The target is a Roadblock/LAMTOR2 domain-containing protein.

Target sequence: MANHIITGLVDGESILSAALCDADGFTIERTSTDFSPNFLHEILDYSDKSDLVTIVGENYSIVISKVETGHIVIIQTPNGGNLGKARMKLSKACKEIVPYL

Starting binder: SPVVKIEDLPEEMRKDFEEFIKTNPPTFTAAAEKDGKTTHYLIYQHEYKGEYYALAVQVESGDIYAPFVDEFLN

The predicted pose of the binder on its target:
Amino acid sequence: MANHIITGLVDGESILSAALCDADGFTIERTSTDFSPNFLHEILDYSDKSDLVTIVGENYSIVISKVETGHIVIIQTPNGGNLGKARMKLSKACKEIVPYL
Amino acid sequence: SPVVKIEDLPEEMRKDFEEFIKTNPPTFTAAAEKDGKTTHYLIYQHEYKGEYYALAVQVESGDIYAPFVDEFLN
């Protein structure tokens, strides 16, 4: 179930919010209504089709990863948190979600 | 809001955006990764003739980690 993989990313520590978007930028699943990352997938396409983009804000960071299907998984991480753990969980989720897309 | 490169803009629009960037800080920074290489961008949000754009300016390393991190939503 795609929803279980997305909600399973959130641990309240290294990952605070998560979302799944289709290739056209529409949000399919999200763990919070306040997490609305509509323009962020365009940064992936603009940046020479990068596999992963990290956006750093004042209090939080956003990590965006493309799935092999063209879908996008997006996570919100605390600044200064365990980004390595967050990236590992994100990478695993991007592989595990494929059968459900 | 489309994400655009400054060099891809029509000349009049590009001149306007170049002047904006000289006098305004970026909204946030981004680091994009591909094949073990990282490309860094400053992202500006700017209105031109009633439309909002996300301007991506590629920068060399180092400049991204300065005060721009503290001004994400300005």

All structures and binding changes here are computed predictions, not experimental observations.

The first variant puts S1R, T29V and E71K into the binder, and I'd call the trio a big winner for predicted binding. The starting binder cannot be placed reliably on the target, but this one can. Binder R1 forms a salt bridge with target E42, while V29, in the binder's first strand, makes a backbone hydrogen bond with target V56. Binder K71 has no lasting contact. This variant cannot separate their contributions, and all three go forward as the parent sequence.

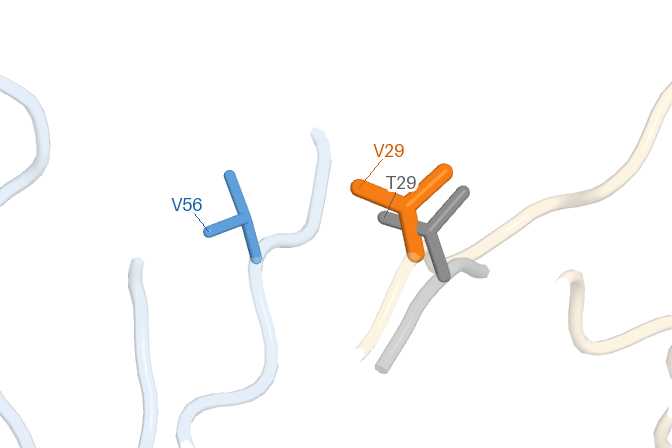
T29V beside target V56, with the old side chain gray, the new one orange and the target residue blue. Only one of the repeated predictions is pictured each time, with dashes for its possible hydrogen bonds; some don't hold up in repeat predictions, and the text doesn't count them.

Adding P67N, V69W and N74I to the parent sequence should leave predicted binding about the same. Binder N67 trades packing against target Y46 for hydrogen bonds to target E42 and Y46. Binder position 69 moves from target F39 to L40 and I43. Binder I74 gives up a backbone hydrogen bond to lie against target I55, G57, Y60 and I62. Binder A54 and L73 also leave target F39, so gains and losses may cancel. The parent sequence stays.

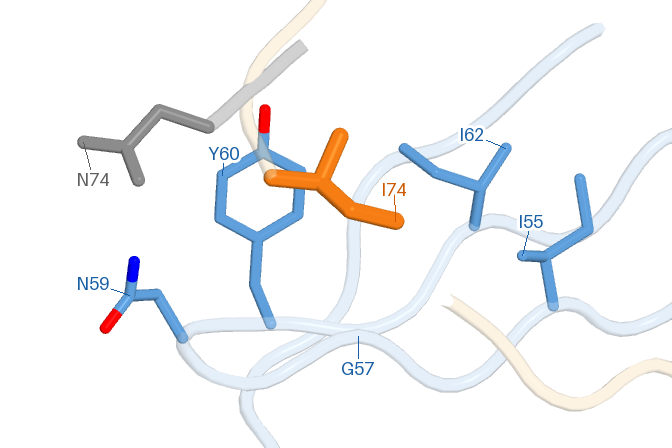
N74I among target I55, G57, N59, Y60 and I62.

What A31G, Q45H and A54E do to modelled binding is weaken it sharply, leaving no reliable placement. In the parent sequence, A31 pairs its backbone with target T54, Q45 grazes target F39, and A54 rests on that same ring. Glycine could loosen the pairing strand, and glutamate would put charge against a hydrophobic surface, but neither effect is isolated.

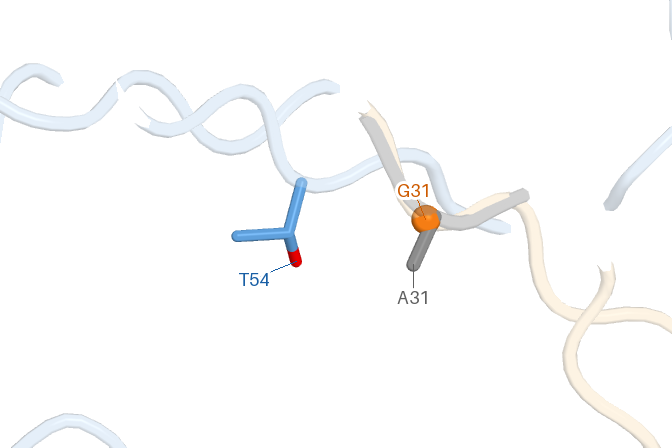
A31G beside target T54.

I'd call K71L a heavy loser for predicted binding. Binder K71 has no persistent partner, and leucine only brushes target N38, so the direct contacts explain little. Nearby, binder L73 comes off target F39, which suggests that position 71 influences how this loop sits.

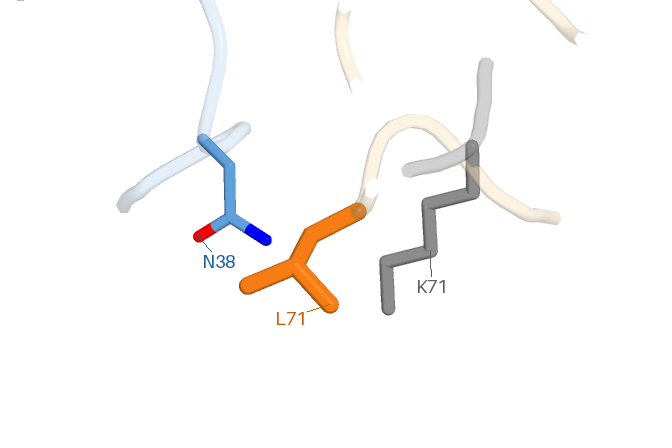
K71L near target N38, with the old binder laid onto the new pose.

Adding E33K should make little difference to computed binding. The binder loses a salt bridge with target R87 and packing against target L52, but its backbone hydrogen bonds to target D51 and L52 survive. The backbone pairing seems to matter more here than the charge. The parent sequence keeps E33.

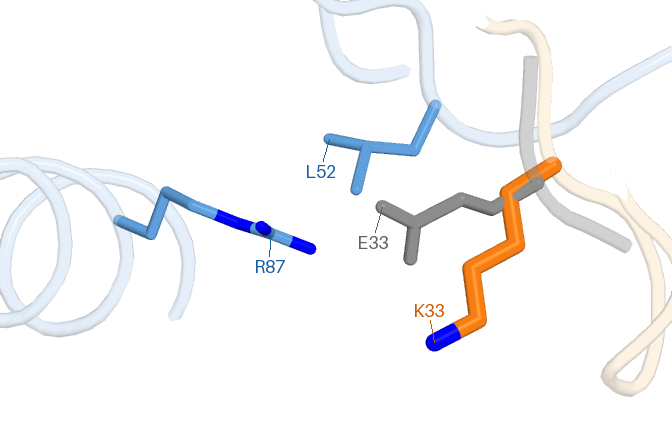
E33K with target L52 and R87.

What R1S does to predicted binding is weaken it greatly. Serine cannot replace the salt bridge and only skims target E42. The binder shifts, losing the packing of its A30 on target I55, A54 on target F39 and Y65 on target Y46. This reversal isolates one of the first three mutations and suggests that the charge pair helps position the whole binder.

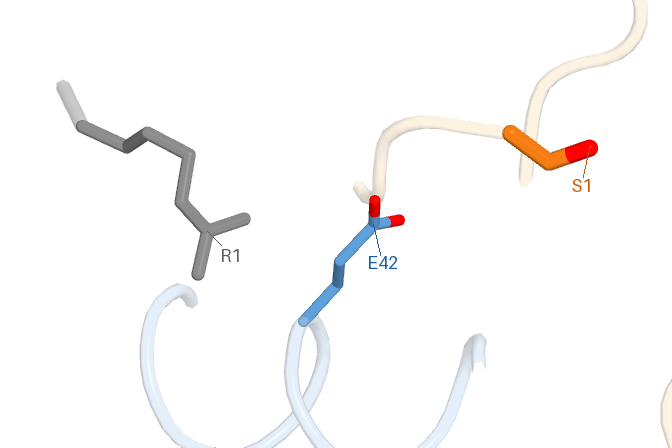
R1S near target E42, with the old binder superimposed on the new pose.

I'd call P67M a winner for modelled binding. Proline, in the binder's fourth strand, touches target Y46, whereas methionine lies across target F39, E42 and I43. Binder Y41 moves from target Y46 to L44, binder V3 gains target I43, and binder F28 gains target V56. A flexible nonpolar chain appears to suit this helical surface, and removing proline may also help the strand. M67 joins the parent sequence.

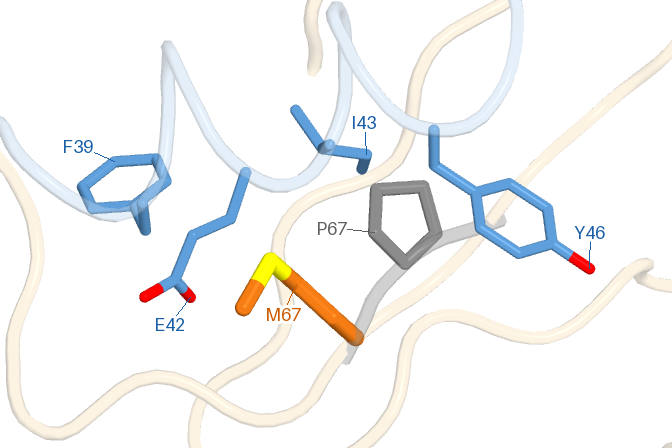
P67M with target F39, E42, I43 and Y46.

Adding V29Y should make predicted binding weaker. The backbone hydrogen bond to target V56 remains, and binder D35 even gains one to target D51, so the contacts do not explain the drop. The compact, branched valine may simply fit this strand better.

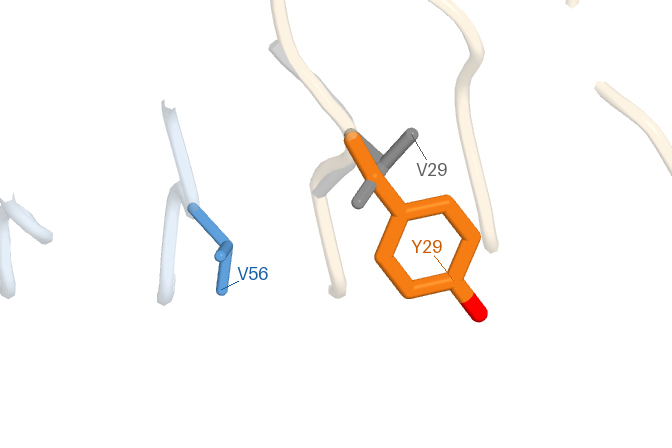
V29Y beside target V56.

What M67F does to computed binding is weaken it severely. Phenylalanine still reaches target F39, E42 and I43, but the surrounding packing suffers. Binder V3 loses target I43, binder Y41 loses target L44, and binder I43 loses target L40. The rigid ring probably props apart surfaces that methionine lets close.

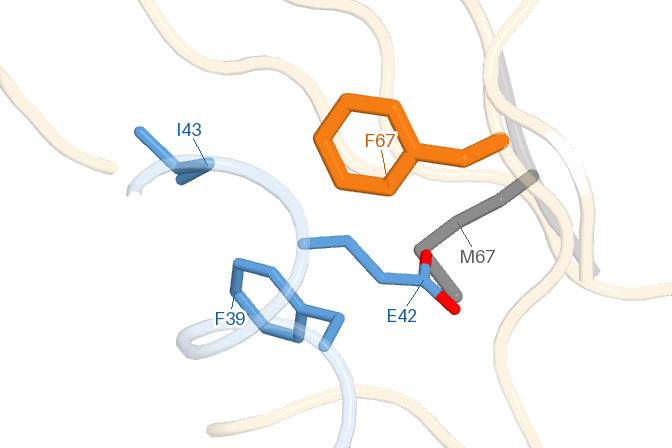
M67F against target F39, E42 and I43.

I'd call F28Y a loser for predicted binding. The binder's ring keeps target I55 and G57 but slips off target V56. Only a hydroxyl is added, so this largely nonpolar patch seems to disfavor its polarity or its extra length.

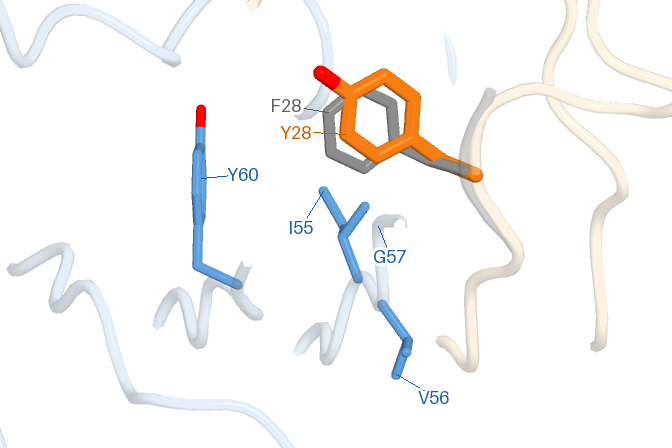
F28Y with target I55, V56, G57 and Y60.

Adding A56D is expected to make binding weaker. Binder A56 sits against target I43, while aspartate turns to target Y46, packing and hydrogen bonding there. Binder V3, Y41 and I43 lose the same contacts as with M67F. The new hydrogen bond apparently cannot pay for bringing a charge into the hydrophobic center.

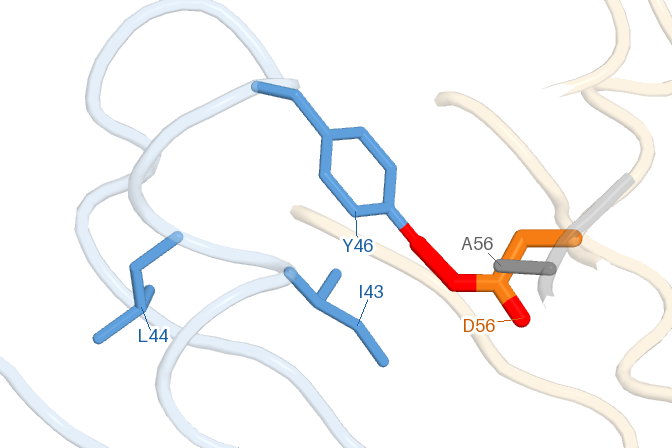
A56D with target I43, L44 and Y46.

What V3W does to modelled binding is weaken it a great deal. Binder V3 touches both target I43 and Y46, but tryptophan keeps only the latter. Binder F28, Y41 and I43 also separate from target V56, L44 and L40, respectively. The indole is probably too large to let the binder settle.

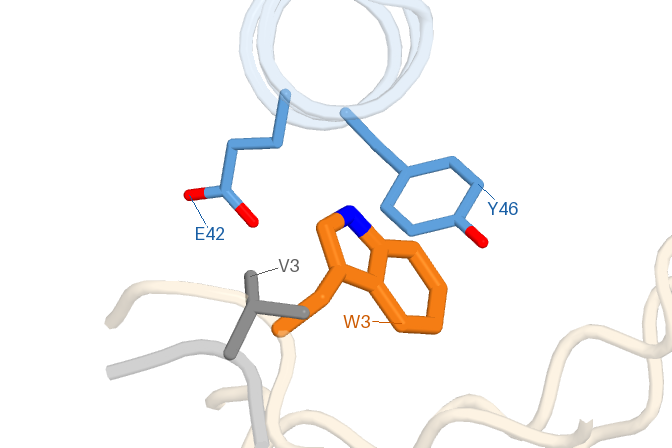
V3W near target E42 and Y46, with the old binder laid onto the new pose.

I'd call V29T, M67L and N74Q together a loser for predicted binding. Binder T29 preserves the backbone bond to target V56. Binder L67 keeps target E42 but misses target F39 and I43, and binder Q74 loses the backbone hydrogen bond to target Y60. Leucine's shorter reach is a plausible cause, though the other mutations may share the blame.

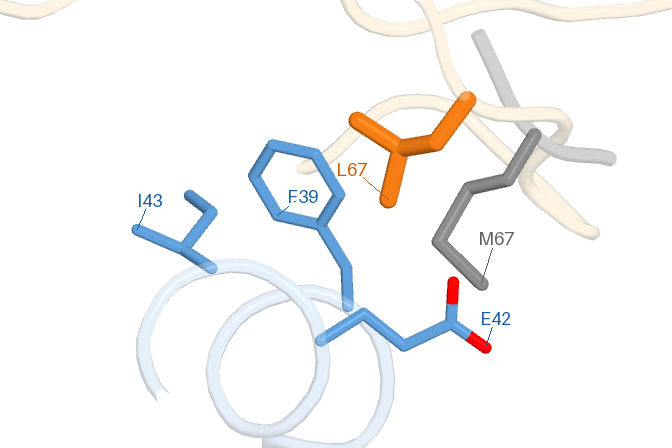
M67L with target F39, E42 and I43.

Adding P25K should make computed binding tighter. Neither residue at this binder loop position holds a contact with the target, so the effect looks indirect. Binder A32 now meets target V53 and binder Y65 meets target I43, while binder N74 loses its bond to target Y60. Replacing proline may free the loop enough for the following strand to seat better. K25 enters the parent sequence.

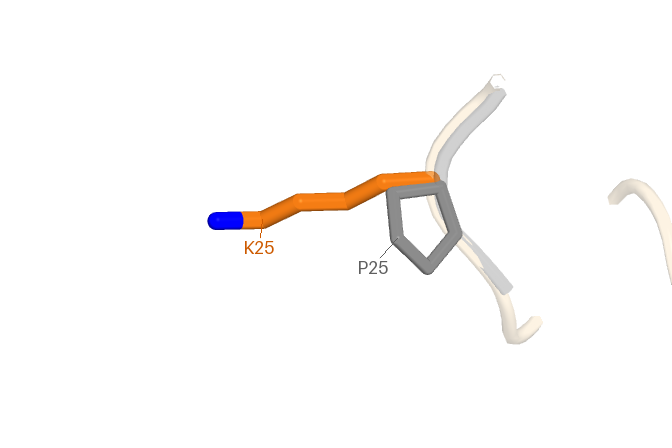
P25K, with no target residue close enough to draw.

What M67E does to predicted binding is weaken it. Methionine's packing on target F39, E42 and I43 gives way to a carboxylate close to the negative target E42, and binder A32 loses target V53. Repulsion and lost hydrophobic cover probably both contribute.

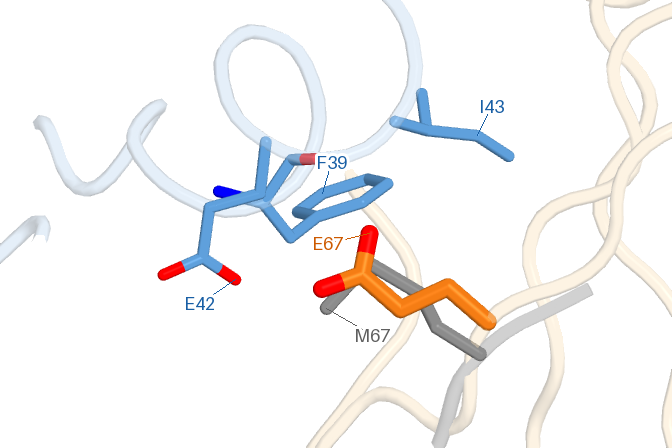
M67E near target F39, E42 and I43.

I'd call V3W, now tried with binder K25 present, a heavy loser for modelled binding. Tryptophan again holds target Y46 without target I43. Binder K34 and D35 gain hydrogen bonds to target K49 and D51, but packing on target L44, V53 and V56 is lost. Polar gains at the edge do not seem to offset a poor nonpolar fit.

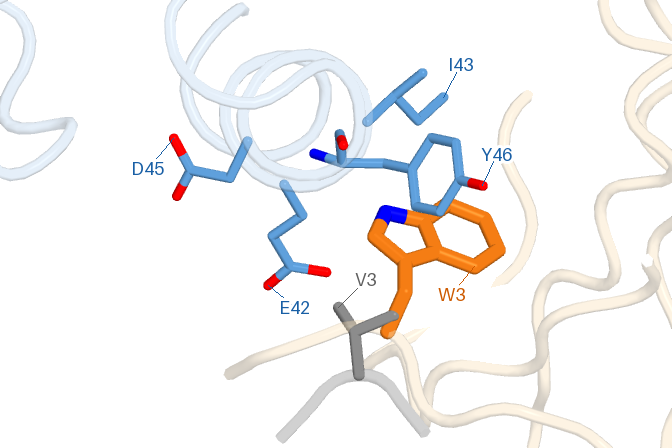
V3W with target E42, I43, D45 and Y46, the old binder overlaid on the new pose.

Adding Q45Y, A56Y and Y65F should make predicted binding much weaker. Binder position 45 still only grazes target F39, and binder Y56 still touches target I43. Binder F65 keeps target Y46 but loses target I43 and S47, and the whole binder shifts. Crowding from tyrosine in an alanine's place is a reasonable guess, but the missing hydroxyl at 65 could also matter.

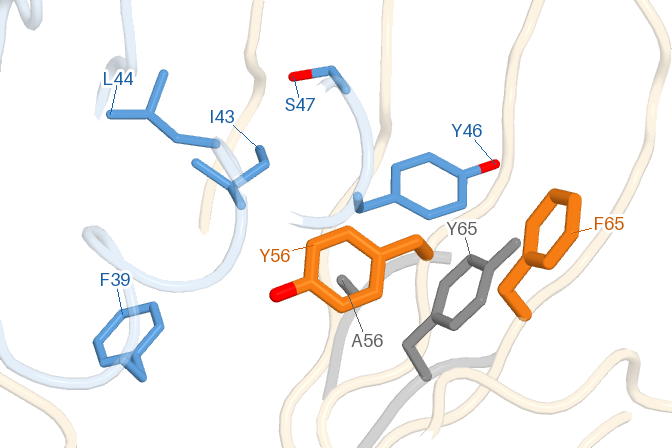
A56Y and Y65F with target F39, I43, L44, Y46 and S47.

What A32F, E33Y and K34W do to computed binding is weaken it drastically. Binder F32 reaches beyond target V53 to target I43, L44, S47 and S50, and binder Y33 keeps the backbone pairing. Binder W34, however, forfeits the salt bridge to target D51, and binder V3, F28 and A30 all lose packing. The added bulk may win local contacts at the expense of the overall fit.

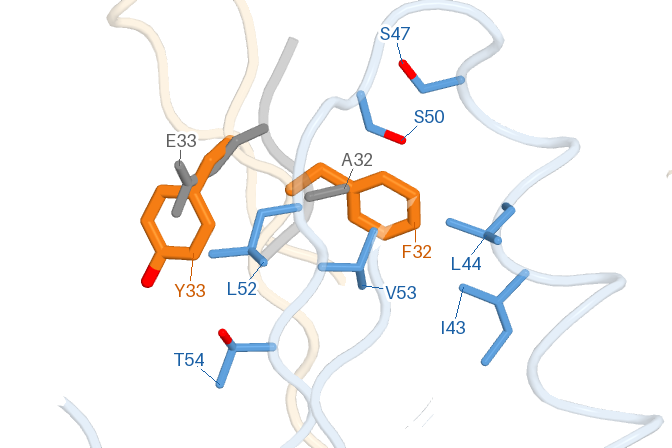
A32F and E33Y with target I43, L44, S47, S50, L52, V53 and T54.

I'd call A66I a big loser for predicted binding. Binder A66 only brushes target I43, and isoleucine makes no stable contact. Binder V3 leaves target I43, while binder Y41 loses target L44 and swaps its hydrogen bond to target S47 for simple packing. The larger side chain may disturb the binder's own packing and displace its neighbors.

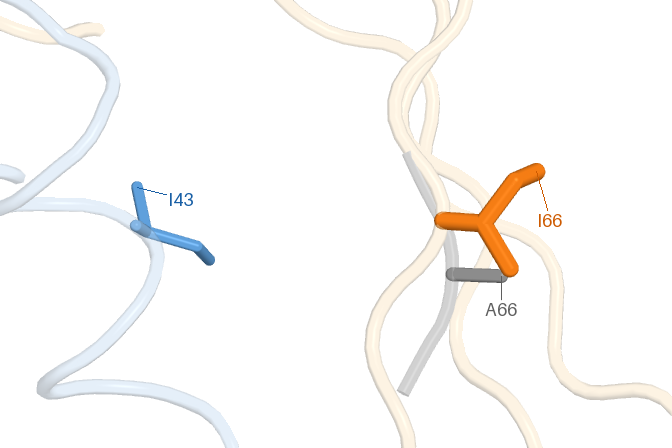
A66I near target I43.

The best design overall carries S1R, P25K, T29V, P67M and E71K, and is predicted to bind far better than the starting binder.

Final binder: RPVVKIEDLPEEMRKDFEEFIKTNKPTFVAAAEKDGKTTHYLIYQHEYKGEYYALAVQVESGDIYAMFVDKFLN

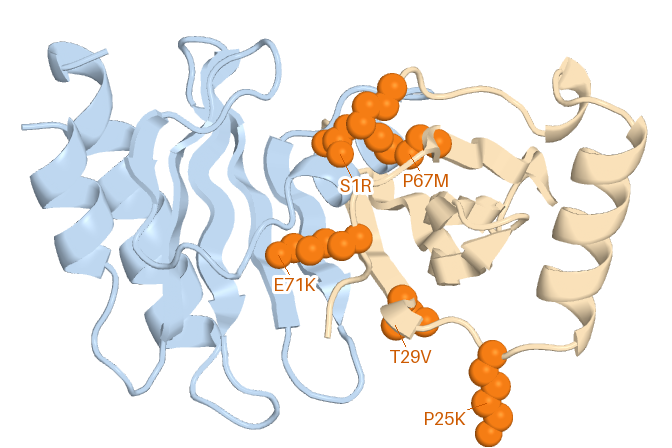
The final complex, with the target pale blue, the binder pale orange and the side chains that differ from the start as orange spheres.

The predictions favor a binder that pairs a strand with the target's strand and covers the neighboring helix. Binder V29, A31 and E33 supply backbone hydrogen bonds to target V56, T54, L52 and D51, and position 33 tolerates a charge reversal. Along that binder strand, the preferred side chains are phenylalanine at 28, valine at 29, small residues from 30 to 32, and lysine at 34 facing target D51.

Over the helix, the predictions favor a positive charge at binder position 1 for target E42, and closely fitted nonpolar cover for target F39, L40, I43, L44 and Y46. That cover comes from the binder's compact V3, A54 and A56, its flexible M67, and its Y41, I43, Y65, V69 and L73. With little or no direct contact, binder K25, A66 and K71 are also preferred to the alternatives tried.

The changes to avoid in the binder are negative charge at 56 or 67, a rigid ring at 67, and added bulk at 3 or 66. Every variant that loses the packing of binder position 3 on target I43, or of binder Y41 on target L44, is predicted to bind worse, whatever contacts it gains.